Student: What is the starting design, and how does it sit?
The target, gonadal protein gdl: MDIANPTPQDLQAKLYFLMEQLQHMAGELPPKYQMRLPYELLSGLANSLLNDTIFEIVKGLMEIQHVTEKHLFQQRLQLLNQQKIECQEALSATVVDDKLNSIKAALFKKHKEELKEMDMKLVLQLDQKVADQQSILEKAGVPGFYVTNNPVEIQVQMRLCDFIIRLSKMDIPA
The starting nanobody, numbered sequentially: QVQLQESGGGLVQPGGSLRLSCAASGTISTYDTMGWYRQAPGKERELVASIRSNFIPSYAESVEGRFTISRDNVKNTLYLQMNSLKPEDTAMYYCRDNWRESWGQGTQVTVSS

The predicted pose of the binder on its target:
């Protein structure tokens, strides 16, 4: 079924709804983020969302994010399983009780360091995916998105993505 | 506004286990860091565990190896599995949404013989 073309009044109602929701969601944030979400930015974003294309782009980006997180989770799980096997093999090969505690302590320290290094690598990969999302949205012309390495600006952009996703799940007029 | 509600606290003997739940009234972003905090009488609220991206946890030293944080995005629920409980784990436990800096009302955990 084709969707009927919206009237100017339908678009105005949609814009009003989007602005109301964006201002509400921005107001839920701590002041340090609210300062970076002025009316002009939210108004520009609401206008860009009158077209469903941006909602579809963000939904696609979130699907890619989900697949990426699943793959990174499996890498972490594989390390944990390898550590479990290493513990089992080392302890089963040890016949002297005095050495069991020394081996357990050494393995615990080794595995803790390995997991810390893994988690650092996983965080960097997740951060790169966020940067890729920002670049895609900037190229699509979405207000508020640009490539940056400023941590506060990255956090603002991630919240803007969250706003768009939350709006996509609402009953929007027109 | 996301509202957080903790549950699963109670009285347990030393060495016992409890599982805390924190239900959120709305969708929590996969980017949001969520966490469990605790406050014992006369002490400041302290971070117990936090989780990023549903699978990268961080723990306080005092609970590492005994507590496990997890998150279910479908149910919008945060969990804390507490094993090998000790009397010093006695506290009011709070759930926190780091993005909104919002807190739940807390659930009491008491470890006593």
């Amino acid at each position: 079924m084709d969707i009927a073309n919206p009237t100017p009044q339908d678009l105005q109602a949609k814009l009003y709804f989007l602005m109301e929701q964006l201002q509400h969601m921005a107001g839920e944030l701590p002041p340090k983020y609210q300062m970076r979400l002025p009316y002009e930015l939210l108004s520009g974003l609401a206008n860009s969302l009158l077209n469903d294309t941006i909602f579809e782009i963000v939904k696609g980006l979130m699907e890619i994010q989900h697949v990426t997180e699943k793959h990174l989770f499996q890498q972490r799980l594989q390390l944990l399983n390898q550590q479990k096997i290493e513990c089992q093999e080392a302890l089963s090969a040890t016949v002297v009780d005095d050495k069991l505690n020394s081996i357990k302590a050494a393995l615990f320290k080794k595995h803790k360091e390995e997991l810390k290094e893994m988690d650092m690598k996983l965080v960097l990969q997740l951060d790169q995916k966020v940067a890729d999302q920002q670049s895609i949205l900037e190229k699509a012309g979405v207000p508020g998105f640009y490539v940056t390495n400023n941590p506060v600006e990255i956090q603002v952009q991630m919240r803007l993505c969250d706003f768009i996703i939350r709006l996509s799940k609402m009953d929007i007029p027109a | 506004q996301v509202q957080l509600q903790e549950s699963g606290g109670g009285l347990v003997q030393p060495g016992g286990s409890l599982r805390l739940s924190c239900a959120a009234s709305g969708t929590i972003s996969t980017y949001d860091t969520m966490g469990w905090y605790r406050q014992a009488p006369g002490k400041e609220r302290e971070l117990v565990a936090s989780i990023r991206s549903n699978f990268i946890p961080s723990y306080a030293e005092s609970v590492e190896g005994r507590f496990t944080i997890s998150r279910d995005n479908v149910k919008n629920t945060l969990y804390l599995q507490m094993n090998s409980l000790k009397p010093e784990d006695t506290a009011m436990y709070y759930c926190r949404d780091n993005w909104r800096e919002s807190w739940g009302q807390g659930t009491q955990v008491t470890v006593s013989s």

Tutor: It lies against a mostly helical surface. CDR1 reaches the target's Q133, M158 and D162, CDR2 covers a patch around F73 and L122, and CDR3 meets E28 and R159. Every structure and outcome here is predicted by computer, with no binding measured.

Student: The first mutant combines Y31S and W99Q. Y31 touches the target's M62, Q65 and M158 and hydrogen-bonds to Q133, while W99 rests on M158, R159 and D162.

Tutor: It comes out behind in the prediction, with no reliable placement on the target. Losing both aromatic surfaces may be too much, but neither substitution can be blamed individually.

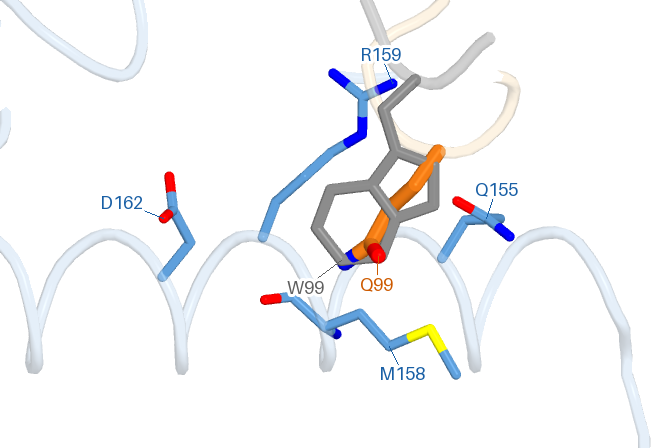
W99Q near the target's M158, R159 and D162, with the old side chain gray, the new one orange and target residues blue. Throughout, dashed lines are the polar contacts of just the one model drawn; the discussion ignores those that don't recur across predictions.

Student: What about F55W? In CDR2, F55 lies against the target's E69, L72, F73 and L122.

Tutor: That is predicted to weaken binding, and the docking again becomes uncertain. The larger ring may not fit there.

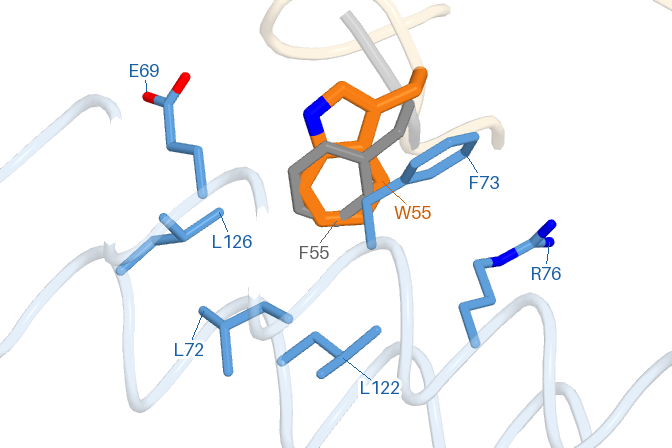
F55W beside the target's E69, L72, F73 and L122.

Student: And Y31V alone, replacing the tyrosine that bonds to the target's Q133?

Tutor: The prediction is about level, so the starting design remains the running best. Valine only grazes the target's Q65, E69 and M158, suggesting that the tyrosine's contacts are dispensable here.

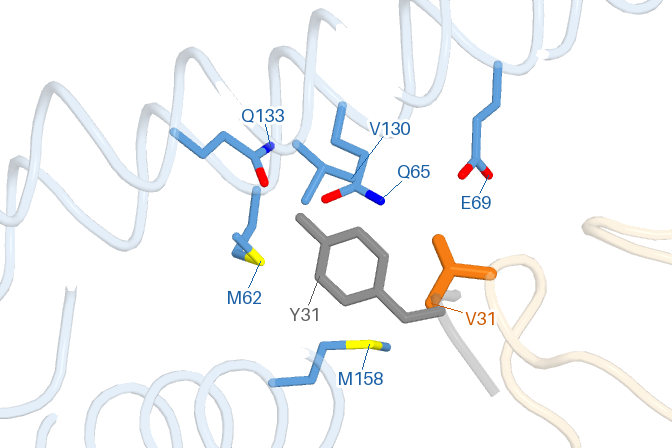
Y31V among the target's Q65, E69, Q133 and M158.

Student: In CDR3, R100 forms a salt bridge with the target's E28 but sits near the positive R166. What does R100I do?

Tutor: Predicted binding hardly changes, and it is not kept. Isoleucine makes no lasting contact, so losing the attraction and the repulsion may roughly cancel.

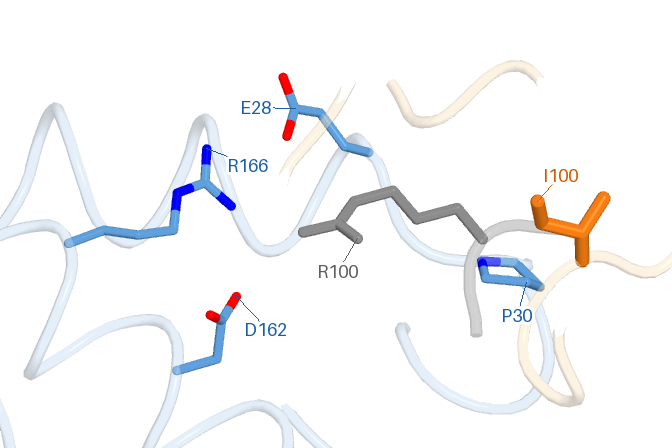
R100I near the target's E28 and R166.

Student: And R100Y, at that same spot between the target's E28 and R166?

Tutor: It comes out far ahead in the prediction and becomes the running best. Tyrosine lies against the target's E28 and L29 and hydrogen-bonds to R166. It probably relieves the repulsion while supplying contacts that isoleucine cannot.

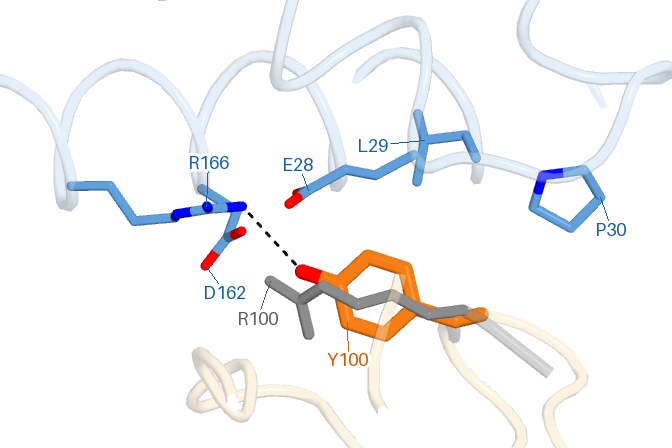
R100Y with the target's E28, L29 and R166.

Student: In CDR2, S53 just brushes the target's E69 and L126. How does S53R fare?

Tutor: It ties, roughly, in the prediction and is set aside. Arginine forms a salt bridge with the target's E69, but the binder's S29 loses a hydrogen bond to D162, which may offset the gain.

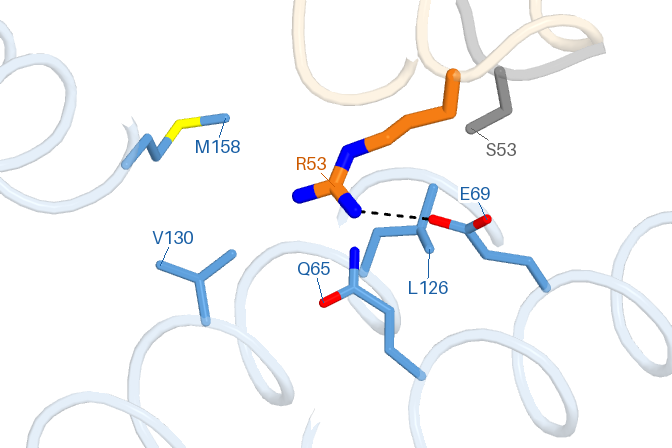
S53R near the target's E69 and L126.

Student: What if that lightly touching serine changes through S53A?

Tutor: This is predicted to strengthen binding, and it joins the running best. Alanine brushes the same residues, while the binder's Y31 gains the target's C161 and F55 gains R76. The local contacts don't explain the improvement.

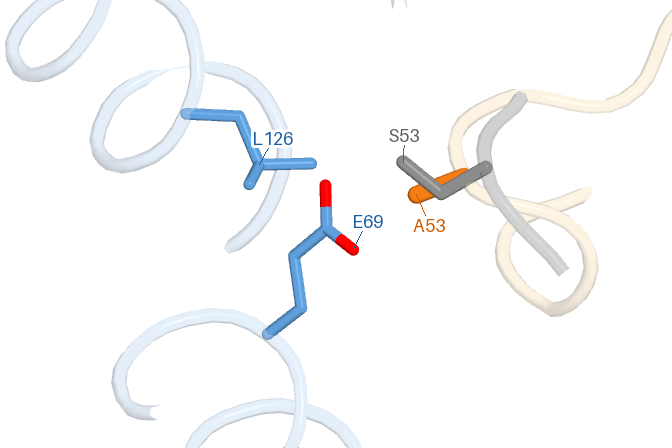
S53A beside the target's E69 and L126.

Student: Next come D32S and W99F together. D32 has no stable contact; W99 rests on the target's M158, R159 and D162, with a backbone hydrogen bond to R159.

Tutor: The pair comes out ahead in the prediction, and both enter the running best. S32 stays out of contact and F99 preserves the tryptophan's partners. The binder's T30 and Y100 gain hydrogen bonds to the target's Q65 and D162, respectively, perhaps through better seating. This mutant alone cannot divide the credit.

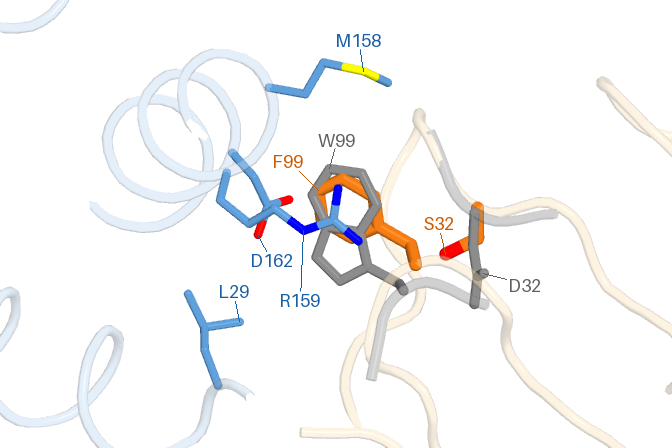
W99F, made with D32S, and the target's M158, R159 and D162.

Student: A53 now rests against the target's E69. What about A53I?

Tutor: Predicted binding weakens sharply. Isoleucine touches the target's E69 and L126, but the binder's F55 loses E69. Since flexible arginine was tolerated in place of serine, the trouble may be branching near the backbone more than size.

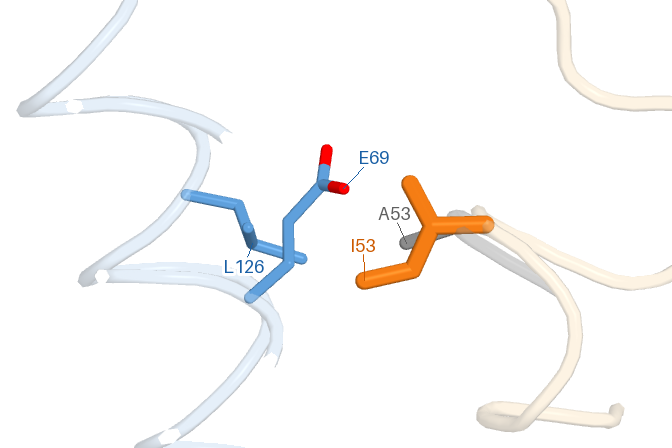
A53I beside the target's E69 and L126.

Student: F99W restores tryptophan against the target's M158, R159 and D162 while keeping S32. What happens?

Tutor: It falls behind in the prediction. Its own partners are unchanged, but the hydrogen bonds from the binder's T30 and Y100 disappear. That isolates a benefit of phenylalanine, whose smaller ring may let the loops settle better.

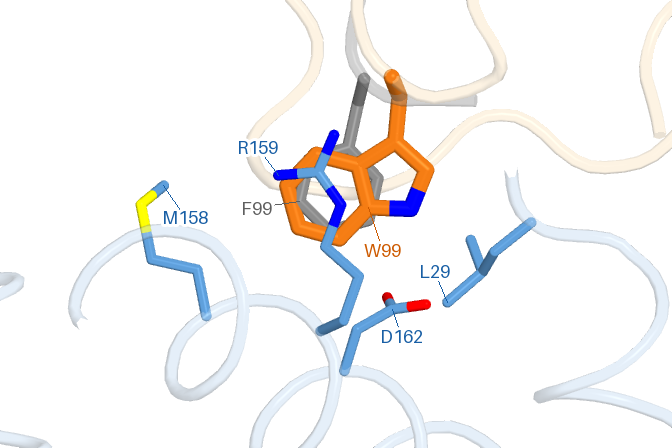
F99W against the target's M158, R159 and D162.

Student: And T27A in CDR1, where threonine only skims the target's R166?

Tutor: The prediction barely moves, so T27 stays. Alanine has no persistent contact, and the position seems peripheral.

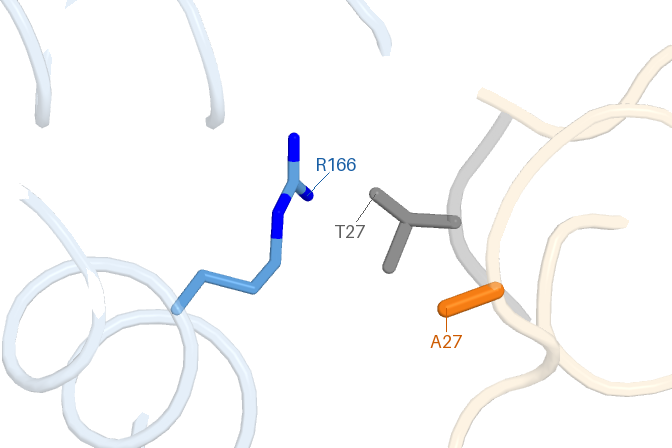
T27A near the target's R166.

Student: What about F99W with Y100R? F99 lies on the target's M158, R159 and D162, and Y100 hydrogen-bonds to D162.

Tutor: This mutant comes out far behind in the prediction. Tryptophan keeps those partners, while arginine trades the target's D162 for a salt bridge with E28, again near R166. The drop exceeds that of F99W alone, suggesting an added cost from arginine.

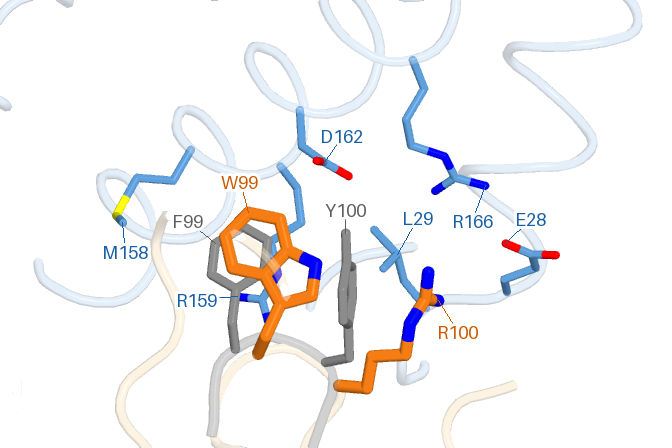
F99W and Y100R with the target's E28, M158, R159, D162 and R166.

Student: F55 currently contacts the target's E69, L72 and F73. How does F55I do?

Tutor: Weaker binding is predicted. Isoleucine keeps the target's E69 and F73 but misses L72, probably covering the patch less well than a flat ring.

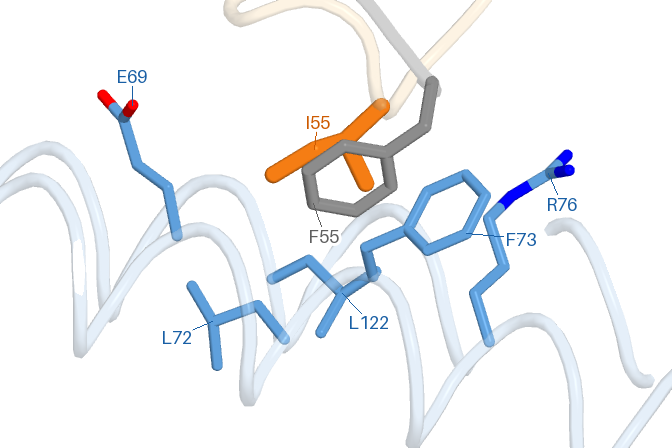
F55I near the target's E69, L72 and F73.

Student: Then T30N with R52H? T30 hydrogen-bonds to the target's Q65, while R52 leans on L126 and forms a salt bridge with D127.

Tutor: Together they are predicted to weaken binding greatly. Asparagine only grazes the target's M62, and histidine, shorter and mostly uncharged, has no firm contact. Either loss could be responsible.

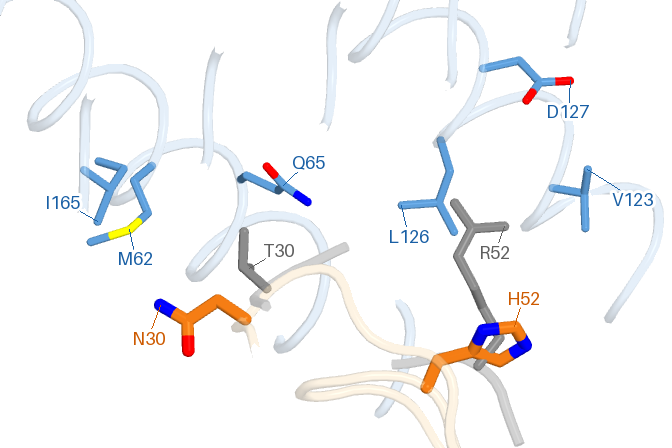
T30N and R52H with the target's M62, Q65, L126 and D127.

Student: F55Y adds a hydroxyl to the ring touching the target's E69, L72 and F73. What follows?

Tutor: It comes out behind in the prediction. Tyrosine keeps the target's F73 and hydrogen-bonds to the backbone of E69, but loses L72. Taken with tryptophan and isoleucine, this suggests a site matched to phenylalanine's shape and nonpolar character.

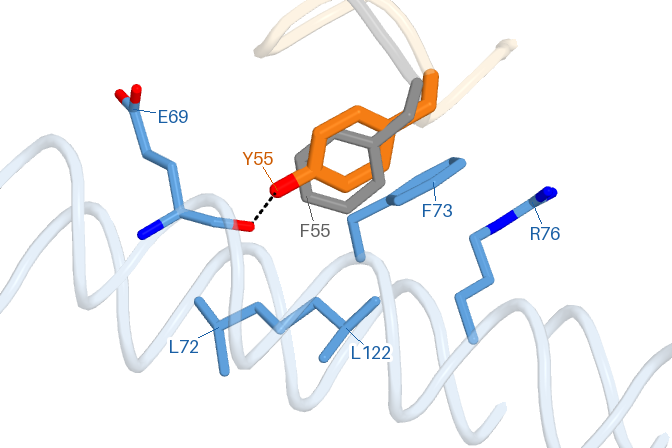
F55Y beside the target's E69, L72 and F73.

Student: And S29V with R52K? S29 hydrogen-bonds to the target's D162, and R52 engages L126 and D127.

Tutor: The prediction puts this far behind, and the nanobody shifts position. Valine meets the target's R159, while lysine just skims V123 without the salt bridge. Positive charge alone may not suffice, though the substitutions cannot be separated.

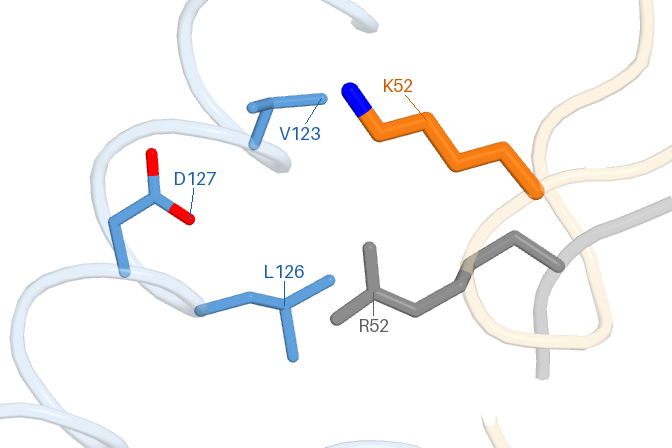
R52K, made with S29V, near the target's V123, L126 and D127.

Student: Which design is best overall?

Tutor: The one carrying D32S, S53A, W99F and R100Y. It is far ahead of the start in the prediction, with a confidently modelled interface.
Its sequence: QVQLQESGGGLVQPGGSLRLSCAASGTISTYSTMGWYRQAPGKERELVASIRANFIPSYAESVEGRFTISRDNVKNTLYLQMNSLKPEDTAMYYCRDNFYESWGQGTQVTVSS

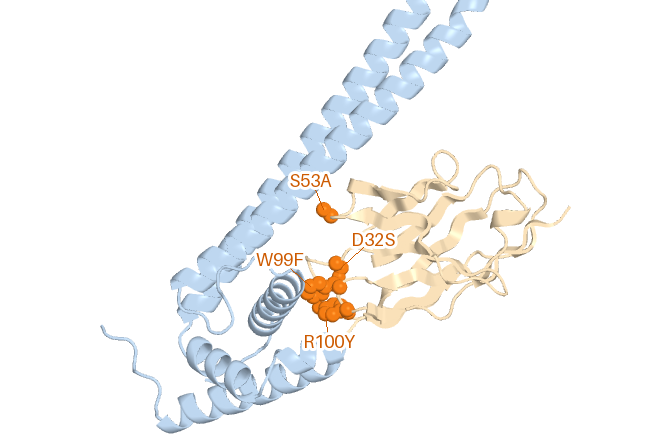
The final complex, with the target pale blue, the binder pale orange and side chains that differ from the start as orange spheres.

Student: So what does this target want from a binder?

Tutor: The predictions favor phenylalanine at binder position 55 against the target's L72 and F73, phenylalanine at 99 against M158 and R159, tyrosine at 100 near D162, and a small alanine at 53 beside E69. They also support keeping S29, T30 and R52 for polar bonds to the target's D162, Q65 and D127, although those were only changed in pairs. The binder's I56 contacts the target's L122 and V123 but is untested, while positions 27 and 31 each tolerate a smaller residue. The predictions argue against isoleucine at 53, tryptophan, tyrosine or isoleucine at 55, tryptophan at 99, and arginine at 100 beside the target's R166.